The binder covers a patch of helices, loops and short stretches of strand on a bacterial reactive intermediate/imine deaminase. It is an antibody Fv, and every structure and binding effect described here is computed rather than measured.

Target sequence: MSHHRETVTAVGAPEAAGPYSHAVQAGGLIFLSGQTPVDPETRKLVEGDIGARTRRCLDNLGIVAAAAGATLEHDAVRCGIYVTDIATFKDVNAAYGCYFGDTPPARSTIGVASLPLGADIEIDAILAVPER

Starting design: VH: EVQLVQSGAEVKKPGESLKISCKGSGYDFTGYFLGWVRQMPGKGLEWMGDIYPKLSVSFYSEKFKVQVTISADKSISTAYLQWSSLKASDTAMYYCARRGQGRRSPFAYWGQGTLVTVSS VL: DIVMTQTPLSLSVTPGQPASISCRSSQSVGSSNGRSYLHWYLQKPGQSPQLLIYEASNRLEGVPDRFSGSGSGTDFTLKISRVEAEDVGVYYCMQTRNIQSTFGQGTKVEIK

This is the structural model for those sequences.
């Protein structure tokens, strides 16, 4: 049996700036590309503290999830969090935790040398296709 | 009990603006897609678009994307369908409807409809 | 957009007899996991539409078992094993696979 895949383009999310899709659905899962805290209107990284940038990343992922027919907060099974300064993880957790409530997805949080556009945080996600 | 209650019937003239409403209750309003469906007199159902209120993100039918605006006010659990300039061809019944979980779910709950009549 | 075509557009049925409605899509409305994003609604005279069948074959709670749905890919069927007076109205199929959800034209079911 071949594995079928379907690409997703999300109007209203930051445009893909390279050779990747906003998301790809395959095998009952939806794989979301990483999102930096770019404001889709201004096309610049949002200002403020790391909590504000965390929320922008999650909102961008949420817009992509909606385009894929899902919701981030209900359907995420895994998130990856990538920061340039691991010491910020407590503030990242505070903003992130408000998004998912009592049943958060699986997660990795790691420090990285650098991120696109000079961002200090990027988040990706894997979703389950919504059940009936 | 999930309920969708729409604003009352409207009689308008061509060129006028209009904003009709759909108030949701009995569920977490922000967590579900809510759509608008048009039914012209004697005709079938046409999907116009959806909104996901948590993020204020709307998805439009290609046919309707430049004709209407779909919005929501989360603080009062209300979605809106809005025209800046009505045409006689906008005369129709307009339903709001809530999907199940996710946008690929069907419309499981429907409002009672709002009749909009546009005539000179 | 995925075009949904229903046949017949009108159906006159003797009470107690079966009825069958076809819905064909211009593209597959299925996914790799075997799900079909095809749904059926009934709009009774003077009422809002109501969901009957979701994902091709699953009856919504409270829908009588005389209603059944089948099909996959591009070809779907709604069957009413024994039509009753309360079944009068217009039946619509709808696909939700793509961002552009679309309805069929409707099939009016009447009693002879």
């Amino acid at each position: 049996m071949s594995h079928h895949r379907e690409t997703v383009t999300a109007v209203g999310a930051p445009e893909a700036a390279g050779p990747y899709s906003h998301a790809v659905q395959a095998g009952g899962l939806i794989f979301l590309s990483g999102q930096t805290p770019v404001d889709p209107e201004t096309r610049k990284l949002v200002e403020g503290d790391i909590g504000a940038r965390t929320r922008r990343c999650l909102d961008n992922l949420g817009i992509v999830a909606a385009a894929a027919g899902a919701t981030l907060e209900h359907d995420a099974v895994r998130c990856g969090i990538y920061v340039t300064d691991i010491a910020t993880f407590k503030d990242v957790n505070a903003a992130y935790g408000c998004y998912f409530g009592d049943t958060p997805p699986a997660r990795s949080t790691i420090g990285v040398a650098s991120l696109p556009l000079g961002a200090d945080i990027e988040i990706d996600a894997i979703l389950a296709v919504p059940e009936r | 009990e999930v309920q969708l209650v729409q604003s009352g019937a409207e009689v308008k003239k061509p060129g006028e603006s209009l904003k009709i409403s759909c108030k949701g209750s009995g569920y977490d309003f922000t967590g579900y897609f809510l759509g608008w469906v048009r039914q012209m007199p004697g005709k079938g159902l046409e999907w116009m678009g959806d909104i996901y209120p948590k993020l204020s993100v709307s998805f439009y039918s290609e046919k309707f994307k430049v004709q209407v605006t779909i919005s929501a006010d989360k603080s009062i659990s209300t979605a809106y369908l809005q025209w800046s300039s009505l045409k006689a061809s906008d005369t129709a019944m307009y339903y709001c409807a809530r999907r199940g979980q996710g946008r690929r779910s069907p419309f499981a709950y429907w409002g009672q409809g709002t009749l909009v009549t546009v005539s000179s | 957009d995925i075009v949904m075509t229903q046949t017949p557009l009108s159906l006159s049925v003797t009470p107690g007899q079966p009825a069958s409605i076809s819905c064909r899509s211009s593209q597959s409305v299925g996914s790799s996991n075997g799900r079909s994003y095809l749904h059926w609604y009934l709009q009774k005279p003077g009422q809002s539409p109501q969901l009957l069948i979701y994902e091709a074959s699953n009856r919504l709670e409270g829908v009588p078992d005389r209603f059944s749905g089948s099909g996959s890919g591009t070809d779907f069927t709604l069957k009413i094993s024994r039509v009753e007076a309360e079944d009068v109205g217009v039946y619509y199929c709808m696909q939700t696979r793509n961002i552009q959800s679309t309805f069929g034209q409707g099939t009016k079911v009447e009693i002879k």

Binder residues carry H: for the heavy chain or L: for the light chain, while target residues have no prefix. Numbering runs sequentially along each chain and follows no antibody scheme. Each variant is made from, and compared with, the reference, meaning the best design so far.

Does H:Gln101Arg make the binder less effective at binding the target? No, it is predicted to be far more effective. The starting design has no reliable placement on the target, whereas the new CDR-H3 arginine hydrogen-bonds to His74 and rests against His74 and Pro130. Its long stem and polar tip plausibly anchor the loop. This variant becomes the reference.

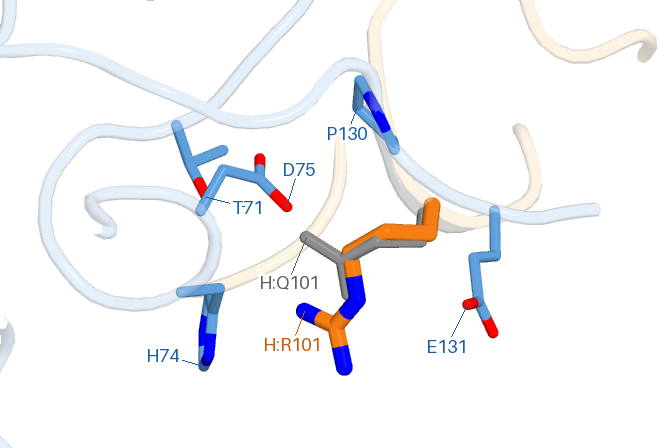
H:Gln101Arg near His74, Asp75 and Pro130, with the old side chain gray, the new one orange and target residues blue. The close-ups each come from a single predicted structure, whose polar contacts are dashed; the text goes by what most predictions agree on, which may be fewer bonds.

Is L:Asn33Met affinity-enhancing, affinity-reducing or affinity-neutral? Affinity-reducing, by prediction. Either side chain lies against Gly27, but with methionine its CDR-L1 neighbours lose hydrogen bonds: L:Ser31 to Glu6 and Gln25, and the L:Ser32 backbone to Glu6. The longer, nonpolar residue probably unsettles the loop, and asparagine stays.

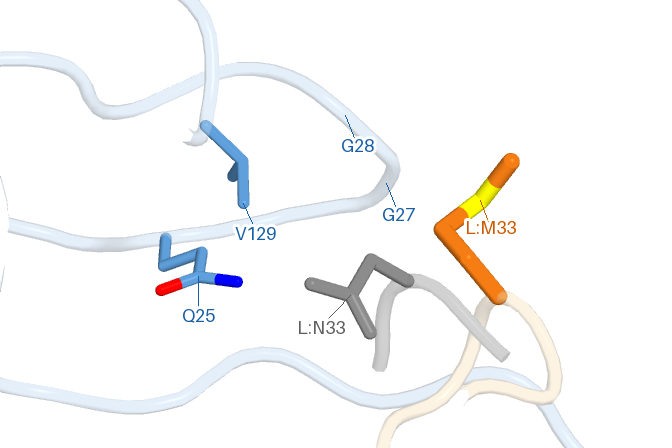
L:Asn33Met beside Gln25, Gly27, Gly28 and Val129.

How does H:Arg103His/L:Ile99Trp rate as a change to binding? Very harmful, the computation suggests. In the reference, H:Arg103 hydrogen-bonds to the backbone of Ala66 and Ala67 and lies on Gly69, pairing backbone to backbone; L:Ile99 in CDR-L3 only grazes Ala67. The variant cannot be placed with confidence. Histidine may be too short or tryptophan too bulky, but their effects cannot be separated, and neither is kept.

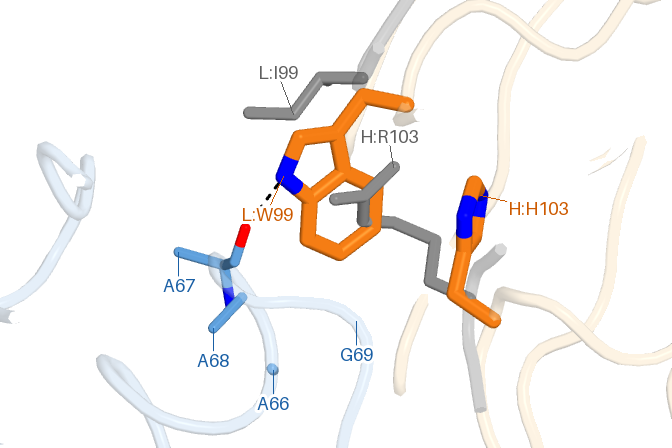
H:Arg103His/L:Ile99Trp with Ala66, Ala67, Ala68 and Gly69.

Does H:Arg104Leu leave the binder less effective? Yes, much less effective in the model. This CDR-H3 arginine forms a salt bridge with Glu6 and a hydrogen bond to Gln25, while leucine merely leans on Gly69. L:Ser31 also loses its bond to Glu6, and L:Asn33 its contact with Gly27. A side chain unable to hydrogen-bond seems ill suited here, and the reference stands.

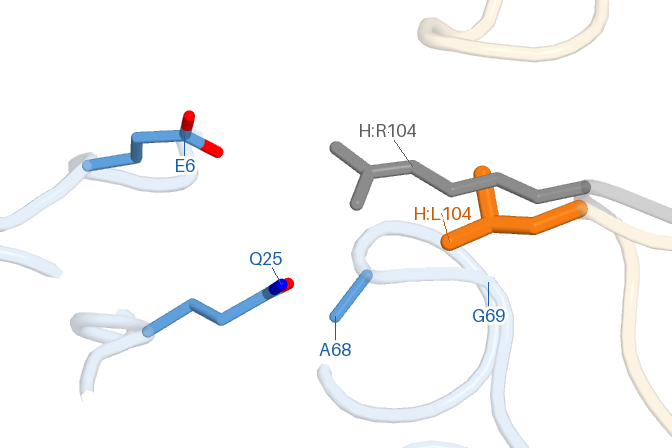
H:Arg104Leu among Glu6, Gln25, Ala68 and Gly69.

Does H:Gly102Leu enhance affinity, reduce it or leave it unchanged? It greatly reduces predicted affinity. The CDR-H3 glycine just brushes Gly69 and Pro130, and with leucine no dependable binding mode emerges. Glycine may provide clearance or a backbone shape that its neighbours need, and it is retained.

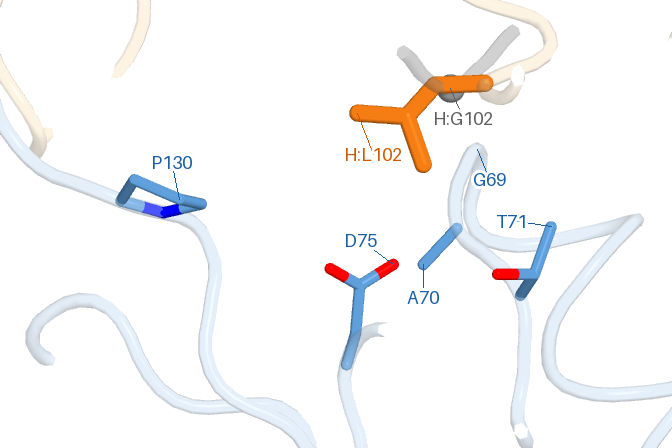
H:Gly102Leu near Gly69, Thr71, Asp75 and Pro130.

How should H:Lys54Leu be rated? It is expected to be very harmful. The CDR-H2 lysine lies against Glu73, whereas the leucine variant has no clear position on the target. Even without a salt bridge, a positive charge probably suits this acidic neighbour better than a branched hydrocarbon does. Lysine remains.

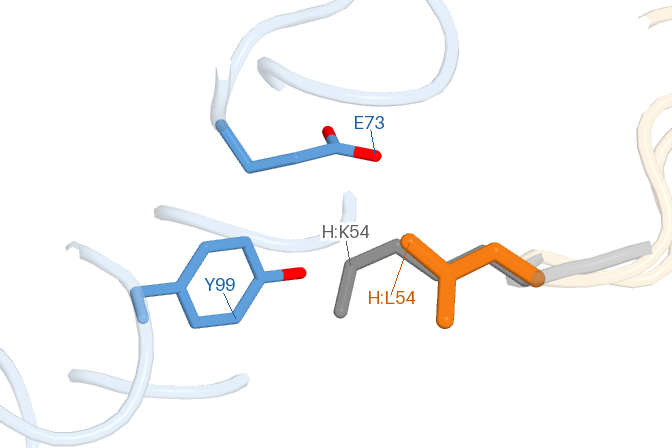
H:Lys54Leu beside Glu73 and Tyr99.

Is the binder less effective with H:Lys54Glu? Yes, modelled binding is weaker. Glutamate puts a negative charge close to Glu73, where lysine had packed. Repulsion is the likely cost, and a new contact between L:Ser32 and Glu6 apparently does not repay it. The reference is unchanged.

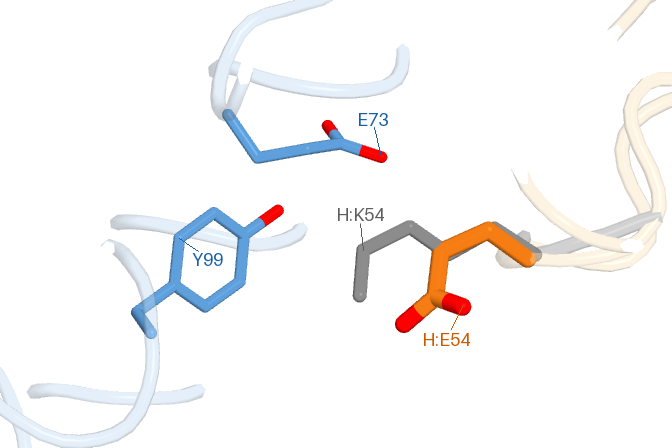
H:Lys54Glu beside Glu73 and Tyr99.

Would H:Phe33Tyr count as enhancing, reducing or neutral for affinity? Strongly reducing, as computed. The CDR-H1 phenylalanine sits on Ala66, and adding a hydroxyl leaves the binder's placement uncertain. The site may offer that group neither room nor a hydrogen-bond partner. Phenylalanine is kept.

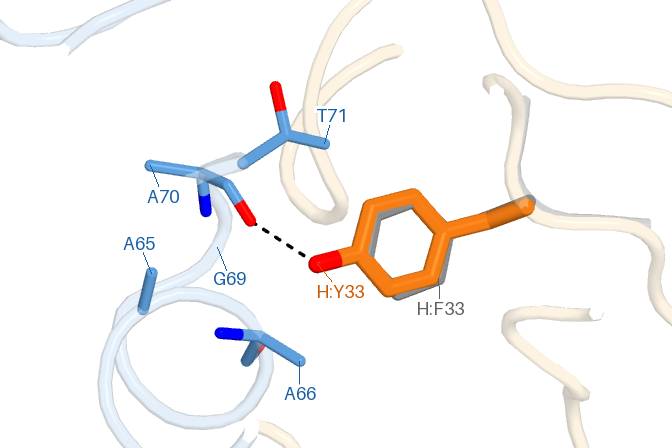
H:Phe33Tyr with Ala65, Ala66, Gly69 and Thr71.

Is H:Phe59Glu beneficial, harmful or neutral for binding? Very harmful, according to the prediction. This CDR-H2 ring covers the helical Ala66 and Ala67, and the glutamate variant finds no convincing fit. Alanine methyl groups presumably favor a nonpolar cover, since they cannot compensate a charge removed from water. The replacement is dropped.

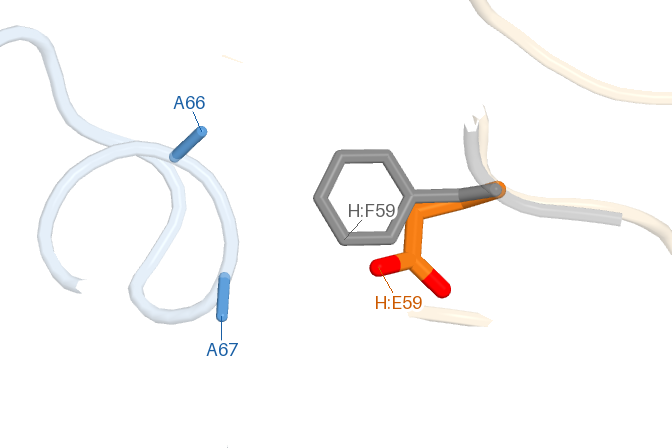
H:Phe59Glu next to Ala66 and Ala67.

Does H:Arg101Tyr/L:Ser31Arg make the binder less effective? Yes, predicted binding is far weaker. In the reference, H:Arg101 engages His74 and Pro130, and L:Ser31 hydrogen-bonds to Glu6 and Gln25. The variant yields no trustworthy complex, so this result alone cannot assign blame to either replacement. The pair is set aside.

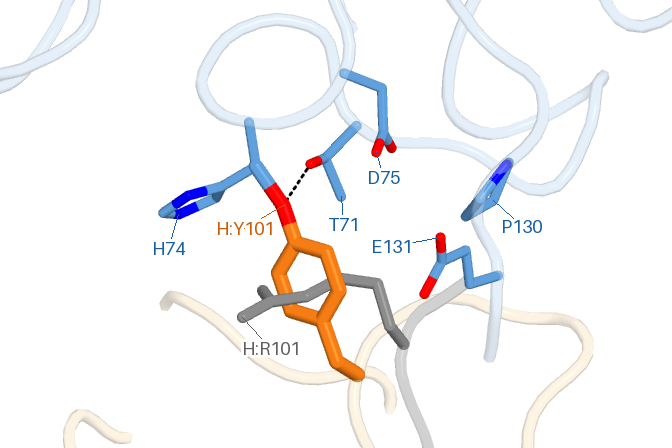
H:Arg101Tyr near His74, Asp75 and Pro130.

Which describes the effect of H:Leu55His on affinity: enhancing, reducing or neutral? Reducing, and greatly so in the model. The CDR-H2 leucine rests on Gly62 and Ile63. Histidine keeps those contacts, reaches Asp59 and hydrogen-bonds to Tyr99, while H:Tyr52 meets Ala66 and H:Arg101 gains a salt bridge with Asp75. However, H:Arg103 loses its bond to the Ala66 backbone, and L:Ser32 loses its contact with His4 and its backbone bond to Glu6. The binder may shift unfavorably, though the contacts do not explain so large a drop. Leucine stays.

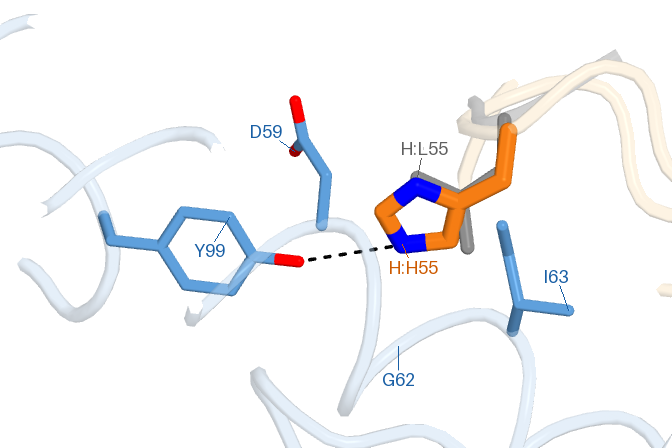
H:Leu55His among Asp59, Gly62, Ile63 and Tyr99.

How does L:Ser31Arg rate on its own? Beneficial to binding, by prediction. Serine hydrogen-bonds to Glu6 and Gln25; arginine keeps the Gln25 bond, lies along Glu6 and forms a salt bridge with it. H:Arg104 gives up those partners and bonds to the Ala68 backbone, while L:Ser32 gains a hydrogen bond to Glu6. This redistribution probably accounts for the gain, and the result points to H:Arg101Tyr as the likely liability in the earlier pair. This variant becomes the reference.

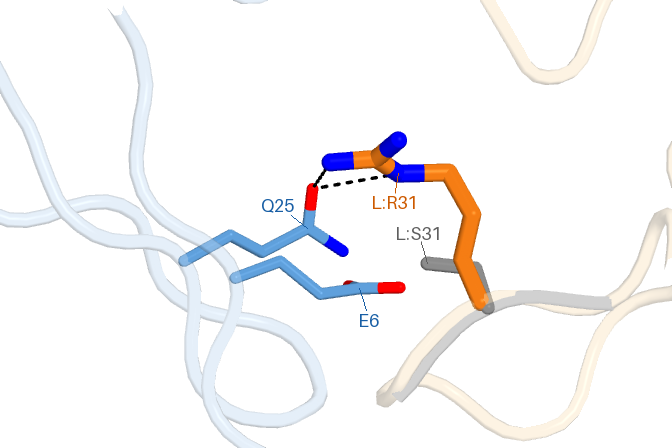
L:Ser31Arg beside Glu6 and Gln25.

Does H:Leu55Met/H:Arg103Tyr render the binder less effective? Yes, it is computed to be far less effective. The reference has H:Leu55 on Gly62 and Ile63, and H:Arg103 bonded to the backbone where that helix ends; the variant has no reliable placement. Tyrosine probably cannot reproduce arginine's hydrogen bonding, but methionine may also contribute. Neither is carried forward.

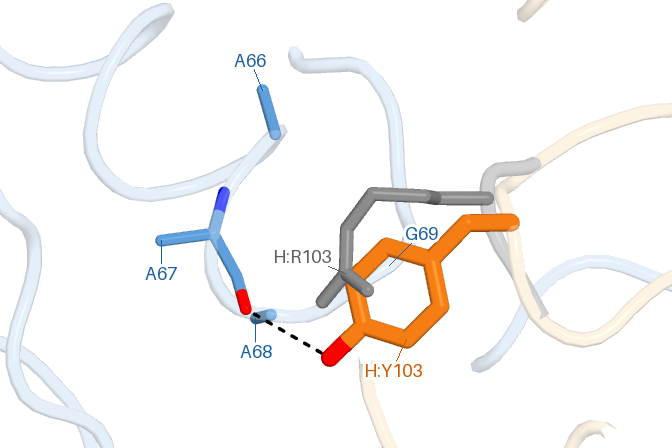
H:Arg103Tyr with Ala66, Ala67, Ala68 and Gly69.

Is H:Val57Leu affinity-enhancing, affinity-reducing or affinity-neutral? About neutral, in the prediction. The CDR-H2 valine skims Ile63 and Ala66, and leucine makes fuller contact with Ile63. That extra packing seems to add little, and the reference keeps valine.

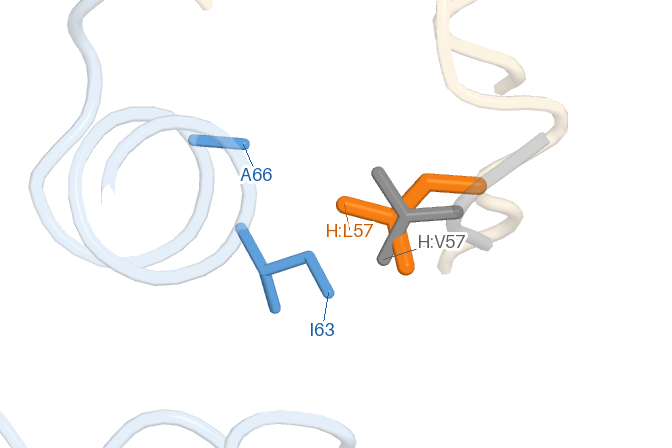
H:Val57Leu next to Ile63 and Ala66.

How does H:Arg104His/H:Ala108Glu rate as a change to binding? It is expected to be beneficial. Histidine preserves arginine's bond to the Ala68 backbone and its contact with Gly69. H:Ala108 in CDR-H3 has no consistent target contact, whereas glutamate forms a salt bridge with Arg132. L:Arg31 meanwhile loses its salt bridge with Glu6. The new charge pair may well help, but neither replacement is tested alone, so the credit stays joint. Both are carried forward.

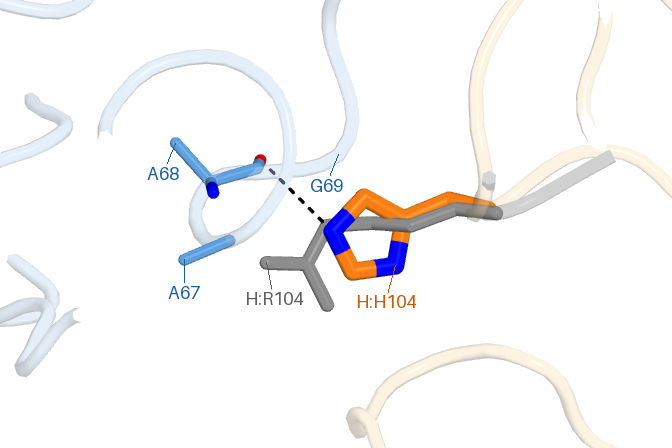
H:Arg104His near Ala67, Ala68 and Gly69.

The best design overall is H:Gln101Arg/H:Arg104His/H:Ala108Glu/L:Ser31Arg. It is predicted to bind far better than the start, with a confidently modelled interface.

Final design: VH: EVQLVQSGAEVKKPGESLKISCKGSGYDFTGYFLGWVRQMPGKGLEWMGDIYPKLSVSFYSEKFKVQVTISADKSISTAYLQWSSLKASDTAMYYCARRGRGRHSPFEYWGQGTLVTVSS VL: DIVMTQTPLSLSVTPGQPASISCRSSQSVGRSNGRSYLHWYLQKPGQSPQLLIYEASNRLEGVPDRFSGSGSGTDFTLKISRVEAEDVGVYYCMQTRNIQSTFGQGTKVEIK

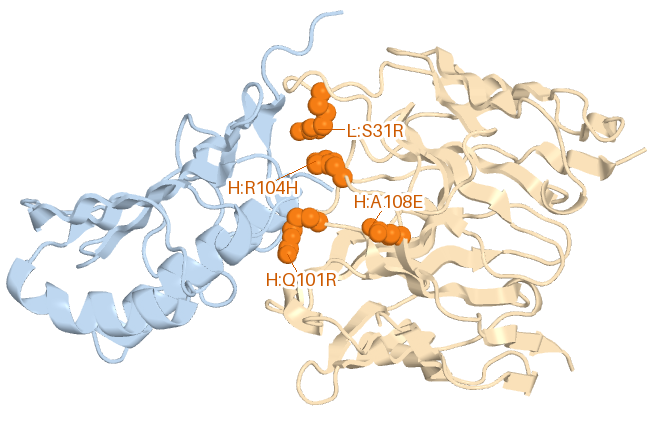
The whole final complex, with the target pale blue, the binder pale orange and side chains that differ from the start as orange spheres.

Against this target, the predictions favor a nonpolar cover for the helix from Gly62 to Ala67, supplied by H:Phe33, H:Leu55 and H:Phe59, with positive H:Lys54 beside Glu73. In CDR-H3 they favor H:Arg101 against His74 and Pro130, a small H:Gly102, and a hydrogen-bonding side chain at H:104. H:Arg103 at the helix end and H:Glu108 opposite Arg132 also appear useful, though the evidence comes only from paired replacements. In CDR-L1 they favor L:Arg31 and small polar neighbours facing Glu6, Gln25 and Gly27.

The predictions disfavor polar groups in the nonpolar cover, leucine or a negative charge beside Glu73, bulk at H:102, and nonpolar replacements at H:104 or L:33. They also suggest judging each replacement across the whole interface, since contacts gained at one position can come with losses at others.